The target is an ArsR family transcriptional regulator from Halodesulfovibrio.

Target sequence: MTTHKLPLKMSIAQIFTDQAPRTKHHVFVELKSSYGTEKQFTRDTIENHLMSLKAVGILKAEEARLTARNELVQAYVITSFGLSKLASKLN

Starting binder sequence: MKVKLTKKIRKELGLPPDPVGPPEFERKLQETFDNEEELKEELIEAIKSLKDPKKIKLAKEVYKDFESFVKDDENEIESLVQAIFFVENL

In silico complex, binder last:
Amino acid sequence: MTTHKLPLKMSIAQIFTDQAPRTKHHVFVELKSSYGTEKQFTRDTIENHLMSLKAVGILKAEEARLTARNELVQAYVITSFGLSKLASKLN
Amino acid sequence: MKVKLTKKIRKELGLPPDPVGPPEFERKLQETFDNEEELKEELIEAIKSLKDPKKIKLAKEVYKDFESFVKDDENEIESLVQAIFFVENL
Repeated sequence: MTTHKLPLKMSIAQIFTDQAPRTKHHVFVELKSSYGTEKQFTRDTIENHLMSLKAVGILKAEEARLTARNELVQAYVITSFGLSKLASKLN
Repeated sequence: MKVKLTKKIRKELGLPPDPVGPPEFERKLQETFDNEEELKEELIEAIKSLKDPKKIKLAKEVYKDFESFVKDDENEIESLVQAIFFVENL
């Protein structure tokens, strides 16, 4: 099936619409099959997108989580504003 | 539209949660937040004060995301204040 691909930032925002909390590592794993060959597909770029979406109110921060390697990472979840805004923008 | 200086917004700006200052000061503070153009200028000034190229890139992404997602929305002023606070604390 041939479909055009959303910009990475929009795909990141879209996966949060199920209202599940995610860290940058969850996002990386979920999108790797679709974006993994793209030069900008790095955890650093993903984290910048998450921070920007949080800064404008699409996402909000949740309690930080420890990875299996004892790294403390920020978890994010979509806001009510973000749900409403993404529904109109993706349609 | 008038911006309400809620306890949340006042806390983000480092102000007391309740208006305890002189009435003239509180009126002028509210007048600043009634003007979307002044808030946009404040965000631009916050970005201009950054020195680190990586922080500048992120702050410009924030500005771009504000315009893309928040444009003319009823939450525009609250999002703009949040964005200003974020950039000022990079």

Every structure here is generated by a model, and every effect on binding is predicted from those structures rather than measured.

## Variant 1: D73N and A83R

Against the starting design, our current lead, D73N with A83R likely loses on binding, and by a lot. In the lead, the binder's loop residue Asp73 rests against target Phe81 and forms a salt bridge with target Lys85. Asparagine removes that charge, while arginine puts a long, charged chain on helix 5, where Ala83 only grazes target Ala55. Either could hurt, but the variant has no reliable modelled placement to tell us which.

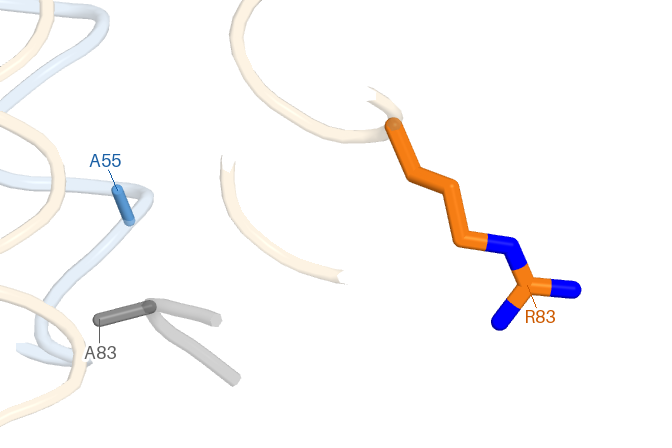
A83R near target Ala55, with the variant overlaid on the lead's pose, the old side chain gray, the new one orange and the target blue. Only one of the repeated predictions is pictured each time, with dashes for its possible hydrogen bonds; the text goes by what most predictions agree on, which may be fewer bonds.

## Variant 2: K71R and F86R

Once we make K71R and F86R, binding is expected to fall far below the current lead. The binder's Lys71, in a loop, has no lasting contact with the target, but its Phe86, on helix 5, lies against target Met51 and Ala55. A charge on that nonpolar patch is the natural suspect, although the new contacts are too uncertain to read.

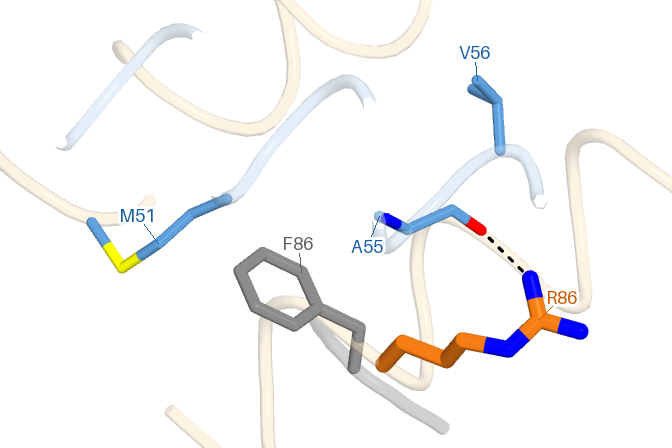
F86R beside target Met51, Ala55 and Val56.

## Variant 3: E61S and F66L

Now look at E61S with F66L, both on helix 4. The predicted call is reduced binding. The binder's Glu61 forms a salt bridge with target Lys9 and a hydrogen bond to target His49. Serine still hydrogen-bonds to target Lys9 and Ser52, but gives up the charge pair and the histidine. Leu66 meets target Val56 more closely than Phe66 does, so the lost glutamate seems the likelier cause.

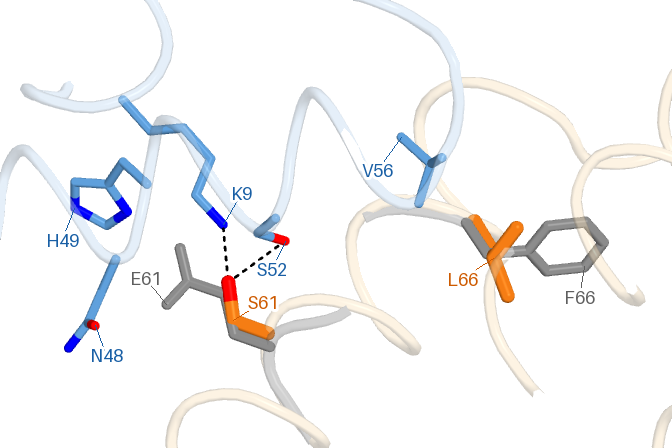
E61S and F66L among target Lys9, Asn48, His49, Ser52 and Val56.

## Variant 4: L58Y and D65T

Here is the call for L58Y with D65T: predicted binding is down. On binder helix 4, Leu58 sits against target Asn48 and Met51, while Asp65 pairs with target Lys9 and hydrogen-bonds to target Ser52. Tyrosine may crowd the first site, and threonine cannot supply the charge at the second. With no dependable complex, both explanations remain inferences.

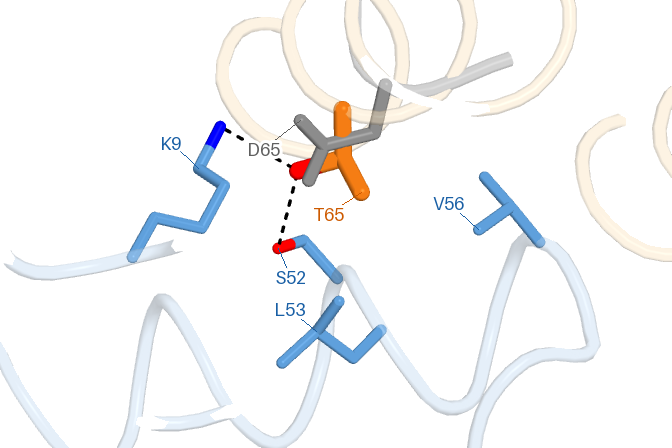
D65T with target Lys9, Ser52, Leu53 and Val56.

## Variant 5: F66M and D73Y

Against the current lead, F66M with D73Y likely loses heavily on binding. The binder's Phe66 only brushes target Val56, so it has little direct contact to lose. Tyrosine at 73, however, removes the acid that pairs with target Lys85. We cannot place this variant with confidence, but again a large loss accompanies a neutral residue at 73.

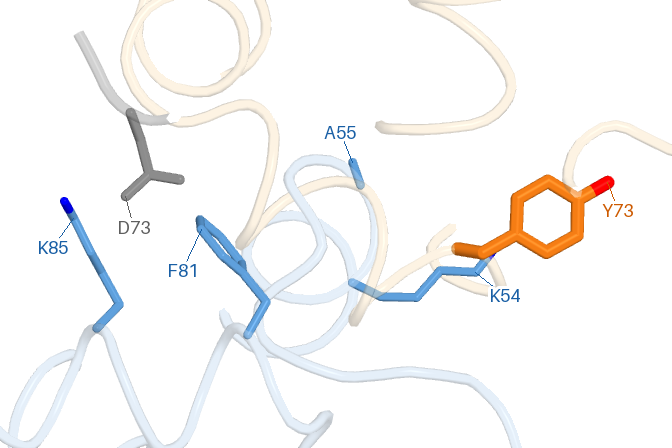
D73Y overlaid on the lead's pose, with target Lys54, Ala55, Phe81 and Lys85.

## Variant 6: L58I and F69A

With L58I and F69A in place, binding is expected to drop sharply from the current lead. Phe69, on binder helix 4, nestles among target Met10, Leu53, Ile58 and Leu86, alongside Lys85 and Lys89. Alanine would leave that largely hydrophobic pocket mostly empty. That is the more plausible cause, though isoleucine also changes the shape facing target Asn48 and Met51, and the variant's position is unresolved.

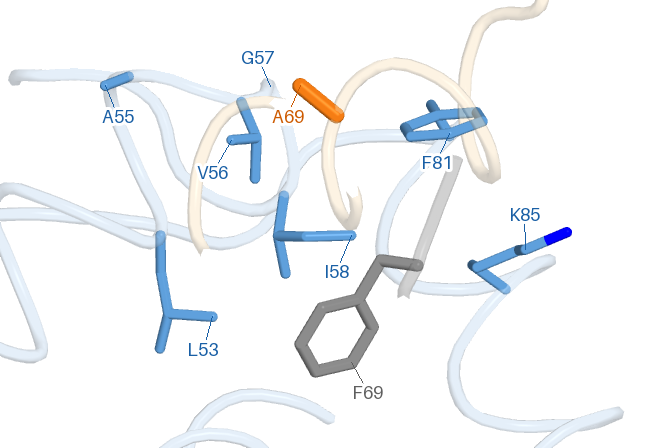
F69A overlaid on the lead's pose, with target residues including Leu53, Ile58, Phe81 and Lys85.

## Variant 7: K71W and F86R

Next we look at K71W with F86R, and the prediction is much weaker binding. No trustworthy complex emerges. We have now seen the same result with two very different replacements for binder Lys71. That points toward the shared F86R, which trades an aromatic ring for a charge beside target Met51 and Ala55, though we have not seen it alone.

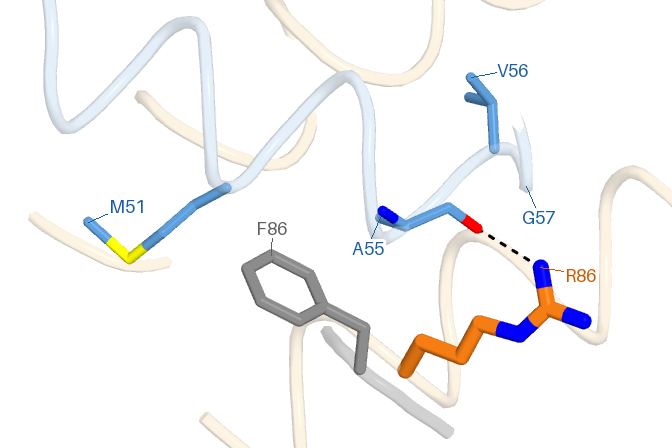
F86R with target Met51, Ala55, Val56 and Gly57.

## Variant 8: V62S and D65T

The call for V62S with D65T is that modelled binding goes down. Val62, on binder helix 4, fits against target Ser52 and Ala55, whereas serine hardly reaches them. Thr65 hydrogen-bonds to target Lys9 and Ser52 and adds contact with Leu53, but the salt bridge is gone. Elsewhere, binder Phe69 gains target Lys9 and Ala13, while binder Leu58 loses target Asn48. The new contacts apparently fail to make up for the lost fit and charge.

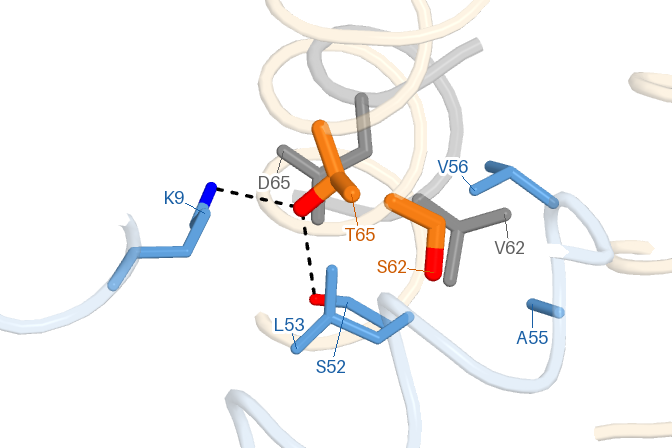
D65T and V62S against target Lys9, Ser52, Leu53, Ala55 and Val56.

## Variant 9: V70L and N75H

Set against the current lead, V70L with N75H likely loses on binding by a wide margin. The binder's Val70, at the end of helix 4, and Asn75, in the following loop, both lean on target Phe81. Both replacements are larger, so perhaps space around that ring is tight. The modelled arrangement is too uncertain to confirm it.

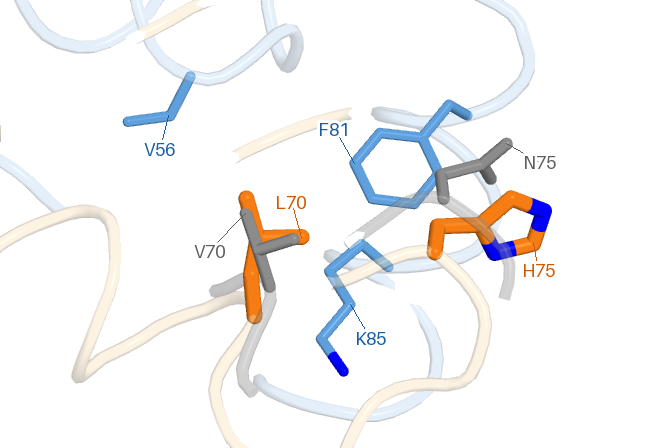
V70L and N75H near target Val56, Phe81 and Lys85.

## Variant 10: Q30K and D73E

Once Q30K and D73E are in, binding is expected to increase over the current lead. Binder position 30, on helix 2, makes no stable target contact either way. Glu73 keeps the contact with target Phe81 and the salt bridge to Lys85, on a longer chain. Meanwhile, binder Met1 gains a backbone hydrogen bond with target Leu66, and binder Lys2 meets target Glu63, though close to the like charge of Arg65. We cannot assign the gain to one mutation. Both carry forward into the new lead.

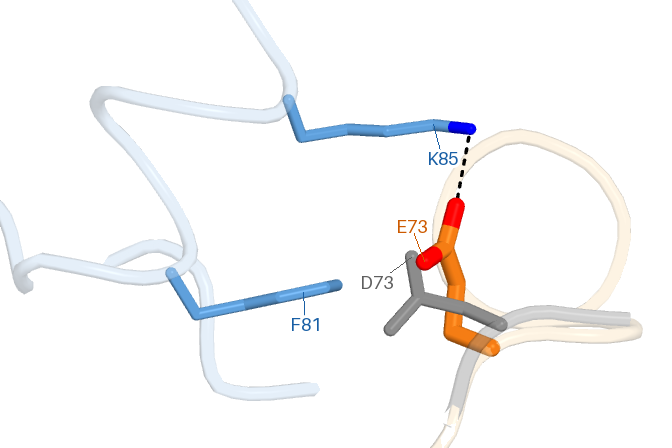
D73E with target Phe81 and Lys85.

## Variant 11: V62A and E73V

We turn to V62A with E73V, where the predicted call is greatly reduced binding. Alanine trims the binder side chain that meets target Ser52 and Ala55, and valine removes the charge facing target Lys85. There is no credible placement to inspect, but the result fits the earlier losses involving a smaller residue at 62 or a neutral one at 73.

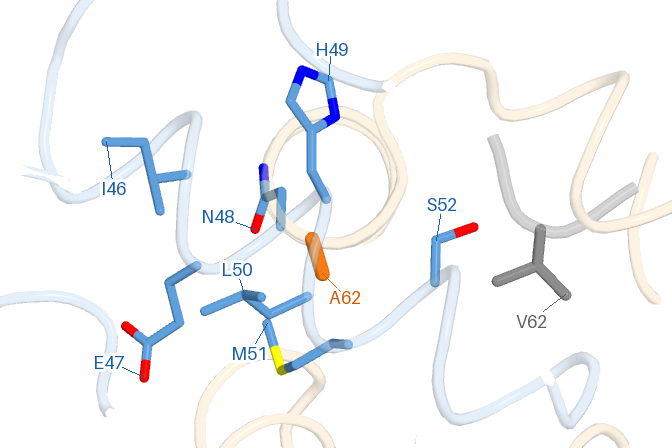
V62A overlaid on the lead's pose, beside the target stretch from Ile46 to Ser52.

## Variant 12: L5Q and S79T

Here is the call for L5Q with S79T: predicted binding is up. Leu5, on binder helix 1, lies against target Ala61, Glu62, Ala64 and Gln74. Glutamine exchanges that packing for a hydrogen bond to Gln74, which may suit this partly polar surface. On helix 5, Ser79 only skims target Ala55 and Val56, while threonine, with its extra methyl group, settles against Val56. Binder Val70 loses its own contact there. Either mutation could be helping, and both join the lead.

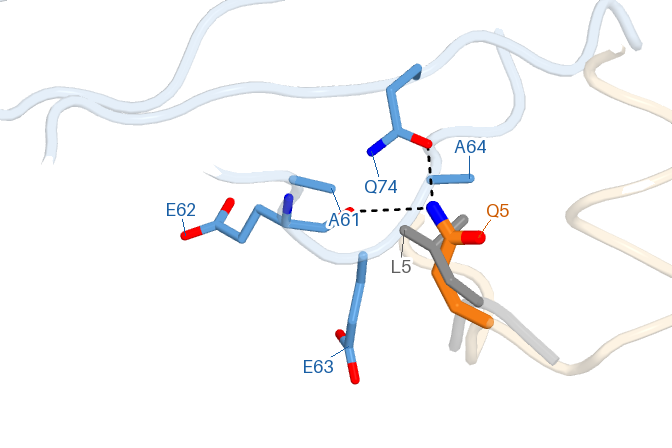
L5Q beside target Ala61, Glu62, Glu63, Ala64 and Gln74.

## Variant 13: P22D and E73D

Against the current lead, P22D with E73D likely ties on binding. Binder loop position 22 has no regular target partner before or after, and Asp73 retains target Phe81 and the bridge to Lys85. Binder Gln82 gains hydrogen bonds to the target backbone at Lys54 and Ala55, while binder Phe69 and Asn75 lose some packing. At 73, charge seems to matter more than length. The lead stays as it is, with Glu73.

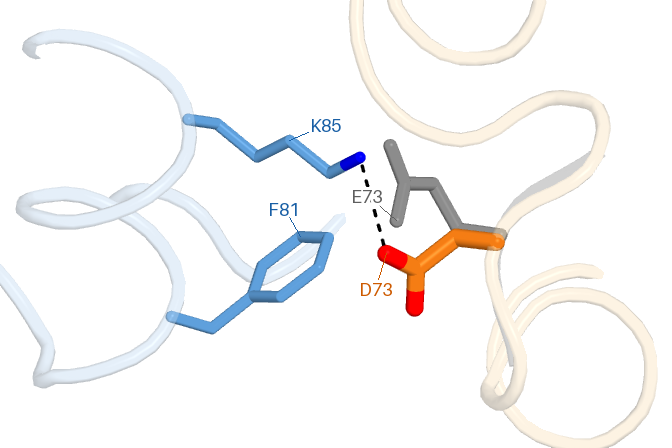
E73D with target Phe81 and Lys85.

## Variant 14: Q5L and F69Y

When we consider Q5L with F69Y, binding is expected to decrease relative to the current lead. Leucine at binder position 5 still touches target Gln74 but gives up the hydrogen bond. Tyr69 keeps target Ile58, Lys85 and Lys89, and adds a backbone hydrogen bond to Lys85, yet loses Met10 and Leu53. Its hydroxyl may be unwelcome in that hydrophobic pocket, though either mutation could account for the decline.

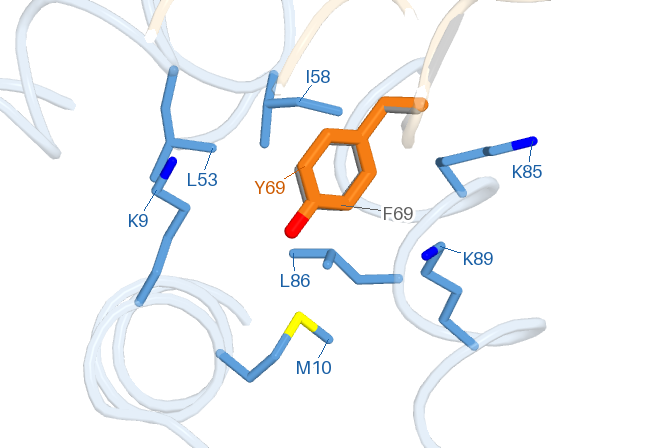
F69Y among target residues including Met10, Leu53, Ile58, Lys85 and Lys89.

## Variant 15: L15F and A83V

Now take L15F with A83V. The predicted call is enhanced binding. In a binder loop, Leu15 grazes target Met51 and Gln74, and phenylalanine holds no consistent contact at all. On helix 5, Val83 lightly touches target Val56 as well as Ala55. Binder Lys2 leaves target Arg65, possibly easing repulsion, but binder Met1 loses its hydrogen bond to target Leu66. These contacts do not clearly explain the gain. Both mutations carry forward.

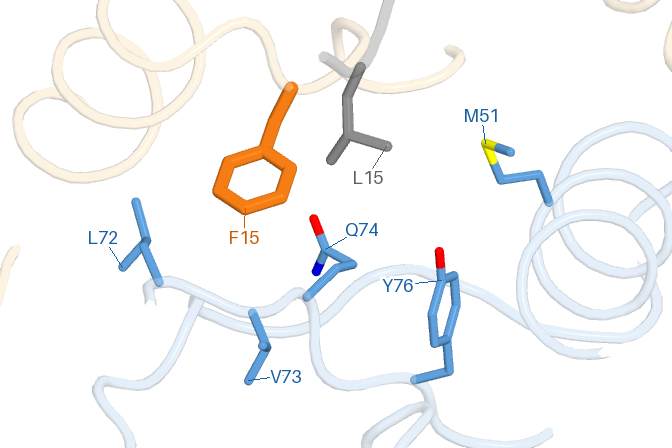
L15F with target Met51, Leu72, Val73, Gln74 and Tyr76.

## Variant 16: T32S and V83A

For T32S with V83A, the call is that computed binding is down. Binder position 32, on helix 2, has no persistent target contact with either residue. Alanine at 83 gives up the light touch on target Ala55 and Val56. Elsewhere, binder Glu61 loses target His49, and binder Lys2 returns near target Arg65, although Met1 regains its hydrogen bond. Valine may help seat the binder, but T32S keeps us from being sure. The lead is unchanged.

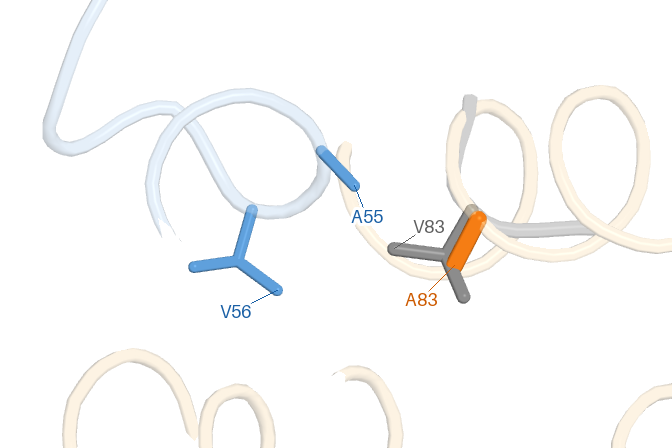
V83A beside target Ala55 and Val56.

## What this target wants

The best design is variant 15, which carries L5Q, L15F, Q30K, D73E, S79T and A83V. It is predicted to bind far better than the start, with a confidently modelled interface.

Final binder sequence: MKVKQTKKIRKELGFPPDPVGPPEFERKLKETFDNEEELKEELIEAIKSLKDPKKIKLAKEVYKDFESFVKDEENEIETLVQVIFFVENL

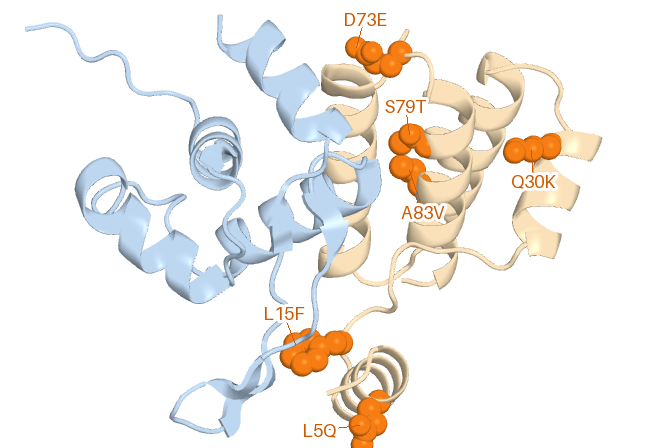
The whole final complex, with the target pale blue, the binder pale orange and side chains that differ from the start as orange spheres.

Because the mutations come in pairs, our lessons about single positions are inferences. The predictions favor an interface carried by binder helix 4 and the loop after it. Phe69 fills the pocket at target Met10, Leu53 and Ile58, while the aliphatic Leu58 and Val62 cover the target helix from Asn48 to Ala55. Acids meet the target's lysines: Glu61 and Asp65 at Lys9, and glutamate or aspartate at 73 for Lys85.

Around that core, the favored binder has compact, branched Thr79 and Val83 near target Val56, and aromatic Phe86 on target Ala55. It also keeps Gln5, although that hydrogen bond is not among the final design's contacts, where helix 1 meets target Glu63 and Leu72 through Thr6 and Ile9.

And what should we avoid in the binder? The predictions argue against neutralizing those acids, shrinking Val62, replacing Phe69 with alanine or tyrosine, putting arginine at 83 or 86, and enlarging Val70 and Asn75 together beside target Phe81.